Researcher: A tryptophan sits amid the strands that form this site on a CBM6 domain-containing protein from Streptosporangiales.

The target is MGAVPVVGEATAAPEGYVFAYQGSPTWVLVTMTAARRPDAYEVDLTTRDGRKVKLGNMTVQDGRGTWGATIPVAVHDILVLRFHTPGRDLLARFS

The starting minibinder, 83 residues long, is DLDALVKEFKRKMSKIEKKGVISKDEEKNIFKIMSKLFEEFAKEYKKIGGDEASFNKALKSVFDDYFDAFMFVMFLIHKRQNQ

Modelled complex:
Amino acid sequence: MGAVPVVGEATAAPEGYVFAYQGSPTWVLVTMTAARRPDAYEVDLTTRDGRKVKLGNMTVQDGRGTWGATIPVAVHDILVLRFHTPGRDLLARFS
Amino acid sequence: DLDALVKEFKRKMSKIEKKGVISKDEEKNIFKIMSKLFEEFAKEYKKIGGDEASFNKALKSVFDDYFDAFMFVMFLIHKRQNQ
Repeated sequence: MGAVPVVGEATAAPEGYVFAYQGSPTWVLVTMTAARRPDAYEVDLTTRDGRKVKLGNMTVQDGRGTWGATIPVAVHDILVLRFHTPGRDLLARFS
Repeated sequence: DLDALVKEFKRKMSKIEKKGVISKDEEKNIFKIMSKLFEEFAKEYKKIGGDEASFNKALKSVFDDYFDAFMFVMFLIHKRQNQ
């Protein structure tokens, strides 16, 4: 288990972290910490074989906080989580 | 025994936050406790019938209480893993 950084496509600094837990159910914990960021994101997951899975709408308070979702794939099948807003996307790439 | 795990997690994070650096052993201990917490939350999810809103409320009640310390410790872990 490790902390996967959440980054913008144009920024180098982490804006949060993702943790994935393999269990019954399998789930992810997302943290967001950057100031002056959106409170809401539409979240999806892309598997290593290219399937896209919608995880739902993440909400945080004033751009900061935690959110969790169950995922219907094994942790090792995760390629990337993408966090969508009208202005930009953030991503967390799994190794 | 979720309360005991949460107390231990908070204590260890606070100690690491005060130090400003995390060792490999401390990182392993943090992830071990997180794994146990995640297992308890998986049980809670099943117990509440898979209600995502209630599940997120429970997660936030645990992780948001010490959010700044948690994020600083996560930053230290990320920094160490990428050296």

Modeller: That tryptophan is W27. All structures and binding outcomes here are computed, not measured. Edited positions are the binder's, and the residues they touch are the target's.

Researcher: A42, in helix 2, grazes S24, P25 and W27. Does predicted binding get better or worse with A to G at position 42?

Modeller: Much better, most likely, and this becomes the baseline. Glycine grazes the same residues, but the binder's K46 now reaches S24. Losing the methyl may let the helix settle closer.

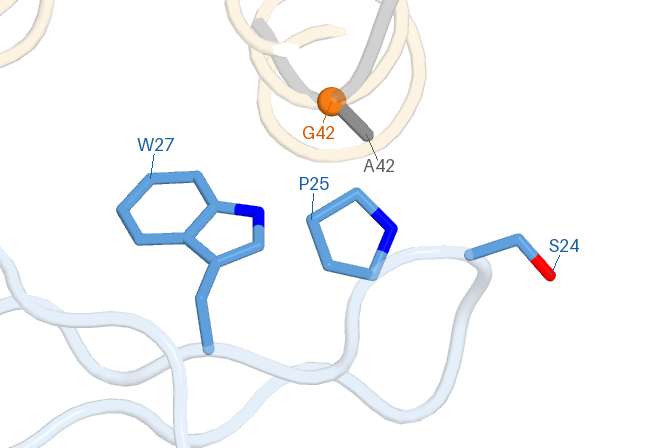
A to G at position 42 beside S24, P25 and W27, with the old side chain gray, the new orange and target residues blue. Only one of the repeated predictions is pictured each time, with dashes for its possible hydrogen bonds; only those that persist from model to model count as bonds in the text.

Researcher: F75, in helix 4, brushes Y17. Is the interaction likely to be reinforced by F to H at position 75?

Modeller: Yes, likely reinforced, so it carries forward. Histidine also just brushes Y17, while the binder's M71 regains contact there. A more polar ring may suit this edge.

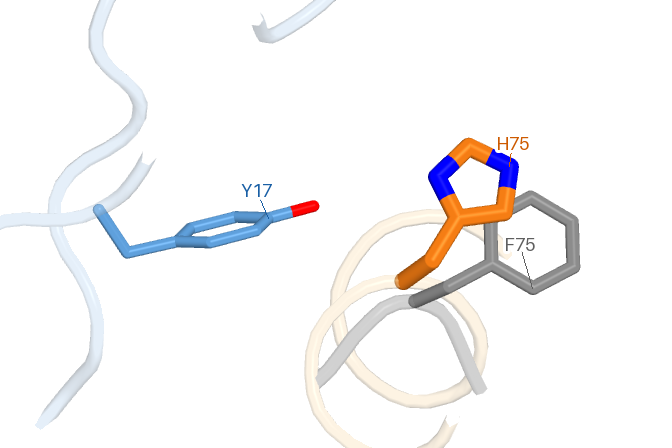
F to H at position 75 beside Y17.

Researcher: L59, in helix 3, rests on W27. Predict how L to I at position 59 affects complex formation.

Modeller: It is predicted to be unaffected, so the baseline stays. Isoleucine still meets W27, which apparently accepts either branching pattern.

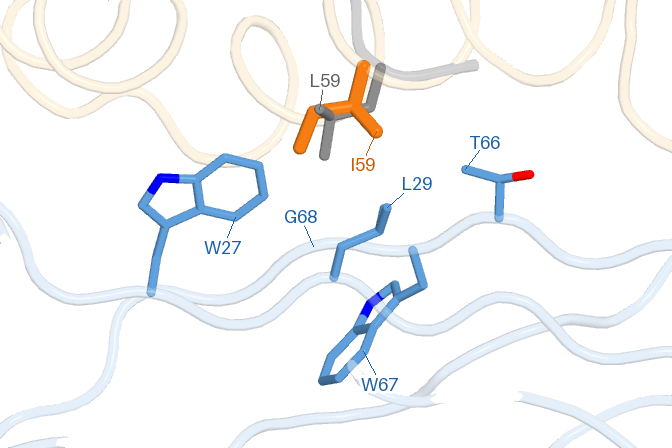
L to I at position 59 near W27, L29 and T66.

Researcher: F41, in helix 2, lies against W27. Can a mutant with F to K at position 41 out-bind the baseline?

Modeller: No, it is predicted to fall far short. Lysine hardly reaches W27, and a charged chain is probably a poor substitute for ring-against-ring packing.

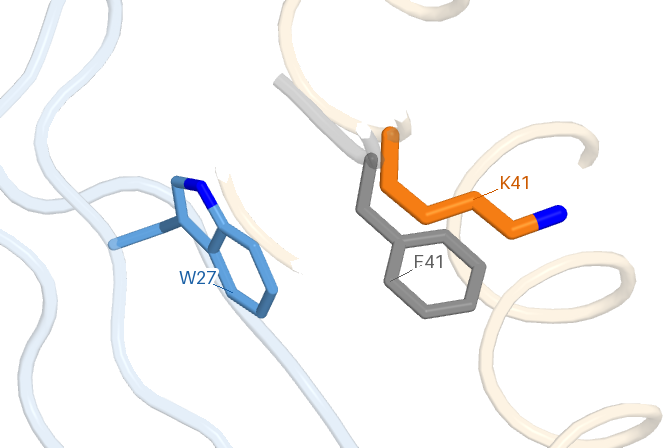
F to K at position 41 beside W27.

Researcher: D64, in helix 3, hydrogen-bonds to T66. Does D to E at position 64 bind more tightly?

Modeller: No, about as tightly in the model. Glutamate holds no steady contact, suggesting that this hydrogen bond is dispensable.

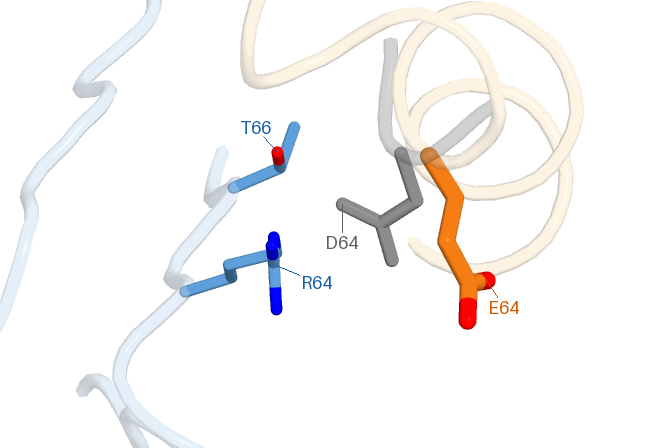
D to E at position 64 near R64 and T66.

Researcher: Y45, in helix 2, touches P25 and T70; M74, in helix 4, touches Y17 and F19. Would I regret ordering Y to L at position 45 with M to L at position 74?

Modeller: Probably; predicted binding gets much worse. Both leucines keep those partners, so the contacts offer little explanation, and neither edit can be blamed individually.

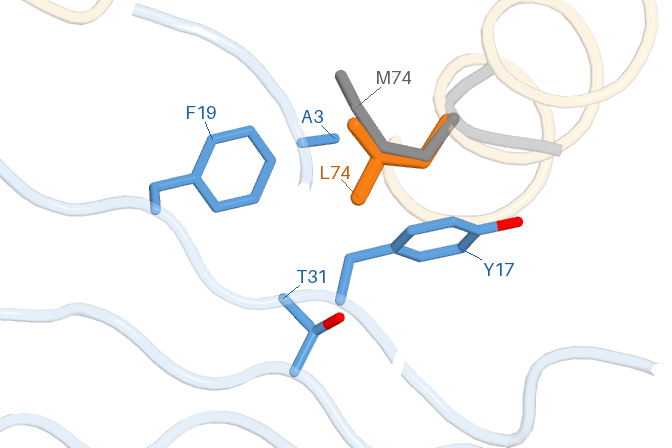
M to L at position 74 near Y17 and F19.

Researcher: F31, in helix 2, covers M1, G2, A3 and F19. Is binding better or worse with F to L at position 31?

Modeller: Worse, most likely. Leucine only skims M1. It seems to take a broad ring to span the target's N-terminus and F19.

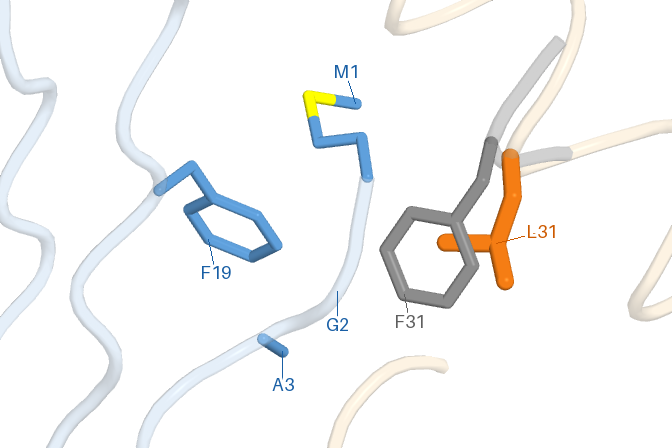
F to L at position 31 near M1, G2, A3 and F19.

Researcher: M71, in helix 4, sits on Y17 and T31. Is M to L at position 71 likely to reinforce the interaction?

Modeller: No, likely to undermine it. Leucine keeps Y17 but trades T31 for T33. An unbranched chain may fit these strands better.

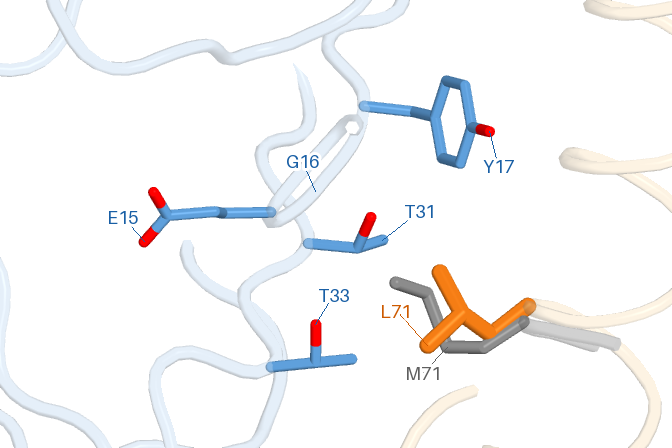
M to L at position 71 near Y17, T31 and T33.

Researcher: E39, in helix 2, leans on Y21. What do you predict for E to K at position 39?

Modeller: Complex formation should be unaffected. Lysine leans on Y21 too, so the sign of the charge seems unimportant.

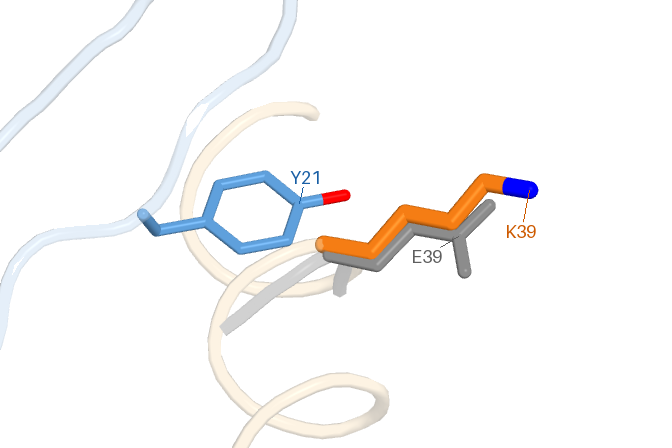
E to K at position 39 beside Y21.

Researcher: F38, in helix 2, nestles among M1, F19, Y21, W27 and L29, with a backbone hydrogen bond to W27. Can F to Y at position 38 beat the baseline?

Modeller: No, its predicted binding falls far short. Tyrosine loses M1 and the hydrogen bond. This largely hydrophobic pocket probably has neither room nor a partner for the hydroxyl.

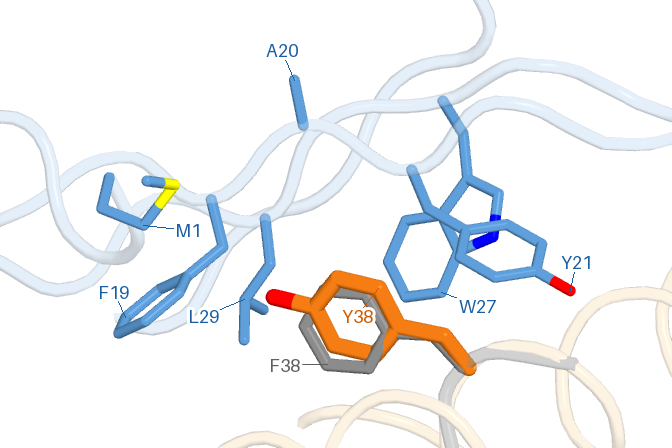
F to Y at position 38 among M1, F19, Y21, W27 and L29.

Researcher: Back to F41, against W27. Does F to Y at position 41 bind more tightly?

Modeller: No, it is expected to bind just as tightly. Tyrosine keeps the W27 contact that lysine nearly loses, so the ring seems to be what counts.

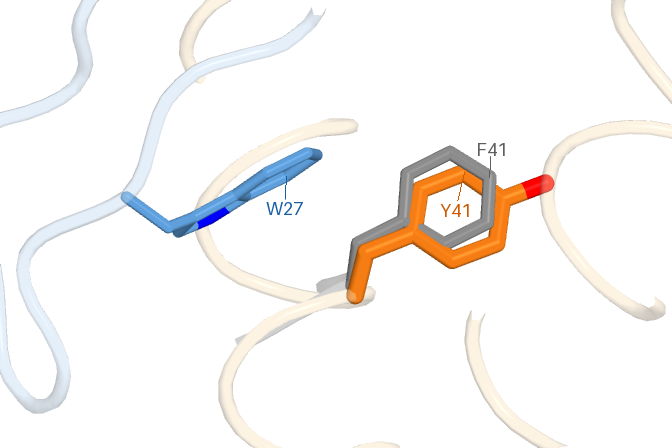
F to Y at position 41 beside W27.

Researcher: M34, in helix 2, touches M1 and F19. Would I regret ordering M to I at position 34?

Modeller: Probably; modelled binding gets worse. Isoleucine keeps F19 but loses M1, presumably because its shorter, branched chain cannot bridge them.

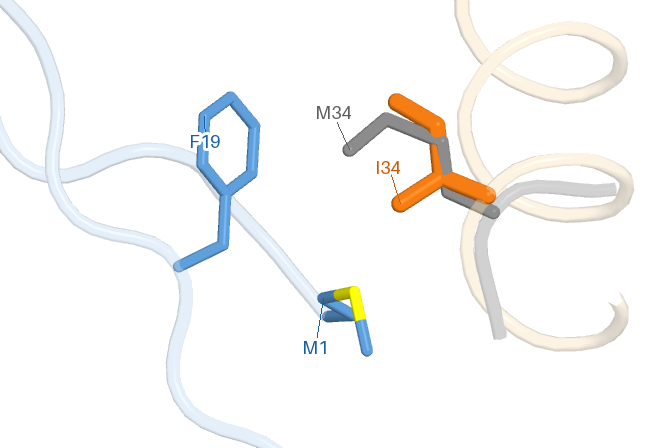
M to I at position 34 near M1 and F19.

Researcher: Y45 meets P25 and T70. Is binding better or worse with Y to Q at position 45?

Modeller: Worse, most likely. Glutamine retains only T70, and the binder's K46 loses S24 and P25. Aromatic rings pack well against proline, which may help hold this loop.

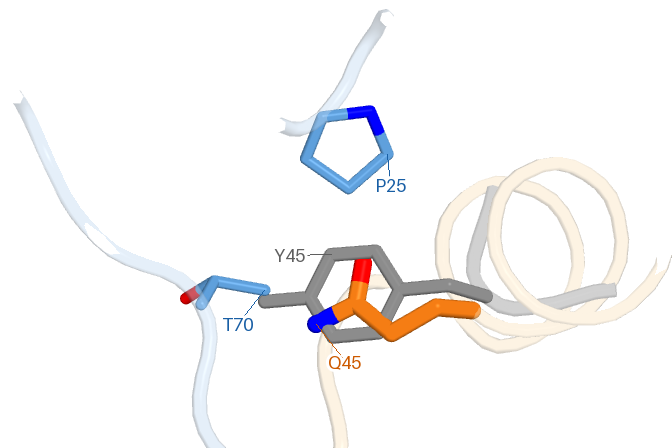
Y to Q at position 45 near P25 and T70.

Researcher: F38 occupies the pocket around F19, Y21 and W27, and L59 rests on W27. Is the interaction reinforced by F to M at position 38 with L to I at position 59?

Modeller: Yes, likely reinforced, and both enter the baseline. Methionine gives up L29, adds A20 and V28, and keeps the backbone hydrogen bond; isoleucine stays on W27. Since the position 59 edit alone ties, methionine probably supplies the gain, perhaps by flexing into corners a ring cannot reach.

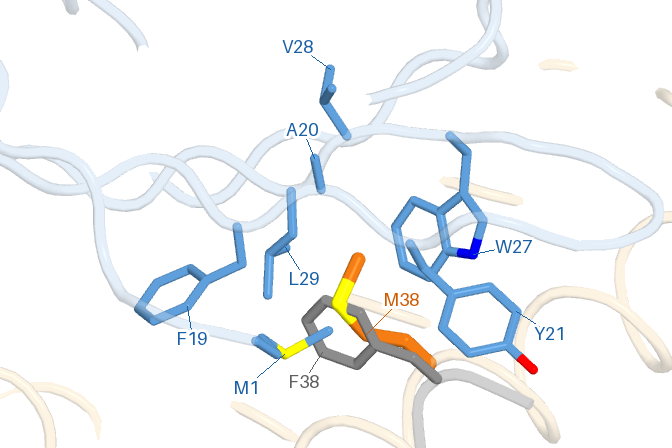
F to M at position 38 among F19, A20, Y21, W27 and V28.

Researcher: F31 covers M1 through A3 and F19, while S35, also in helix 2, touches M1. Predict the outcome of F to Y at position 31 with S to Y at position 35.

Modeller: Complex formation is predicted to be unaffected. Y31 keeps only G2 and F19, while Y35 touches M1 and hydrogen-bonds to its backbone. Gains and losses may cancel.

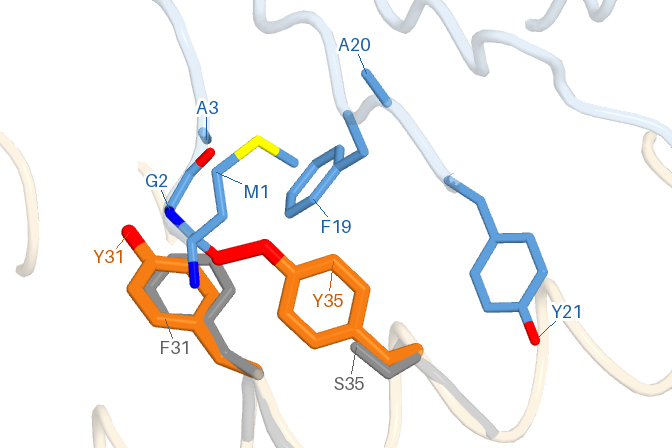
F to Y at position 31 and S to Y at position 35 near M1, G2 and F19.

Researcher: E39 still leans on Y21. Can E to D at position 39 out-bind the baseline?

Modeller: No, the prediction is a tie. Aspartate keeps the contact and adds a hydrogen bond to Y21, which may do little more than replace one to water.

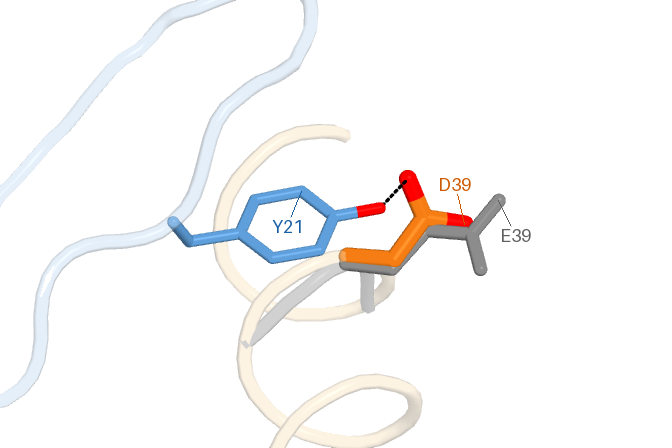
E to D at position 39 beside Y21.

Researcher: Take F31 again, over the N-terminus and F19. Does F to Y at position 31 alone bind more tightly?

Modeller: No, about as tightly in the model. Tyrosine keeps all four partners, consistent with a need for a broad ring.

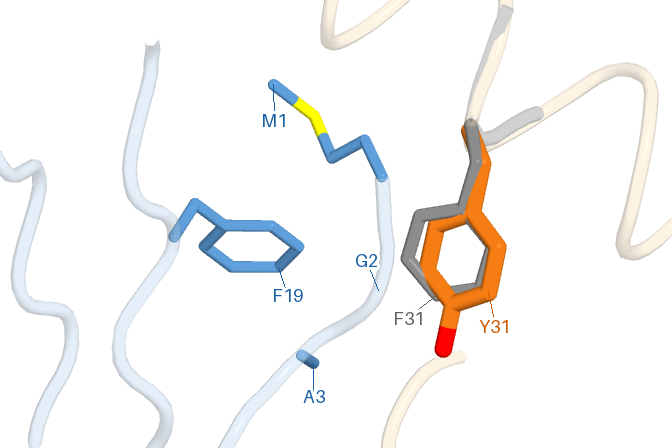
F to Y at position 31 near M1, G2, A3 and F19.

Researcher: I22, in a loop, has no lasting target contact. Would I regret ordering I to V at position 22?

Modeller: Not really; predicted binding is unchanged. Valine also stays clear of the target, which probably explains it.

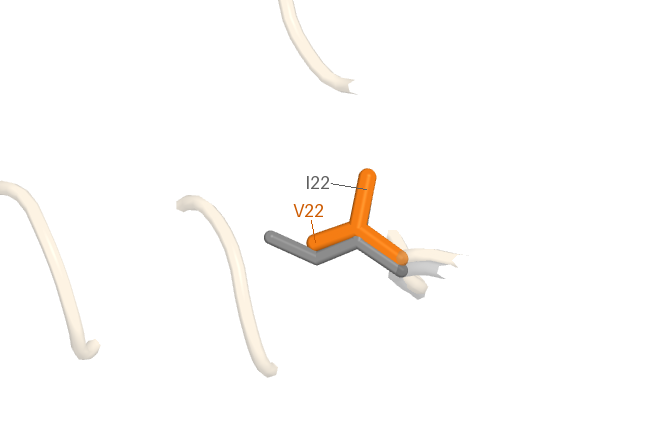
I to V at position 22, with no target residue close enough to draw.

Researcher: F55, in helix 3, touches W27. Is binding better or worse with F to L at position 55?

Modeller: Most likely neither. Leucine still touches W27, so a nonpolar chain seems sufficient here.

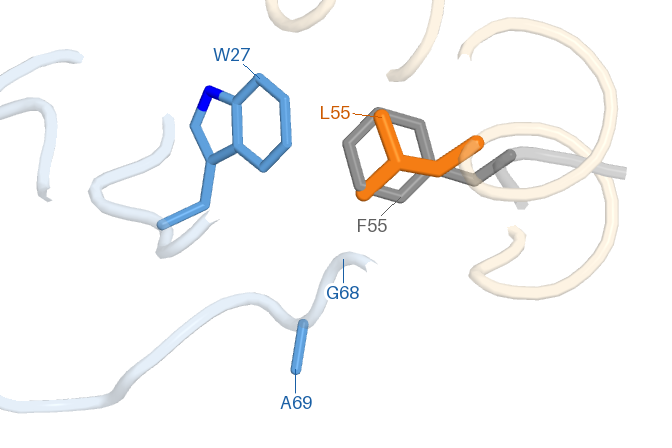
F to L at position 55 near W27, G68 and A69.

Researcher: Which design comes out best?

Modeller: The one with G42, H75, M38 and I59, predicted to bind far better than the start. Its sequence is DLDALVKEFKRKMSKIEKKGVISKDEEKNIFKIMSKLMEEFGKEYKKIGGDEASFNKAIKSVFDDYFDAFMFVMHLIHKRQNQ

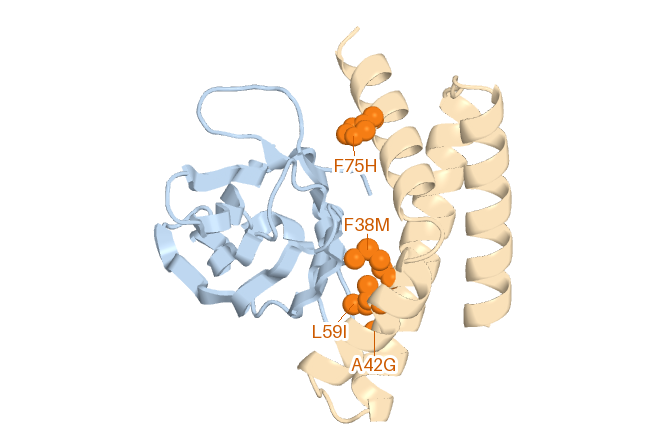
The final complex, target pale blue and binder pale orange, with side chains changed from the start as orange spheres.

Researcher: What does this target want from a binder?

Modeller: The predictions favor hydrophobic cover around its W27 and F19. On the binder, that means methionine at 38, aromatic rings at 31 and 41, tyrosine at 45 against the target's P25, and methionine at 34 and 71. They also favor glycine at 42 and histidine at 75, which in the final model hydrogen-bonds to the target's Y17. Leucine or isoleucine serves at 59, phenylalanine or leucine at 55, and positions 22, 39 and 64 tolerate the edits tried.

They disfavor tyrosine at 38, lysine at 41, leucine at 31, glutamine at 45, branched replacements at 34 and 71, and paired leucines at 45 and 74. Overall, well-fitted packing appears to matter more than extra hydrogen bonds.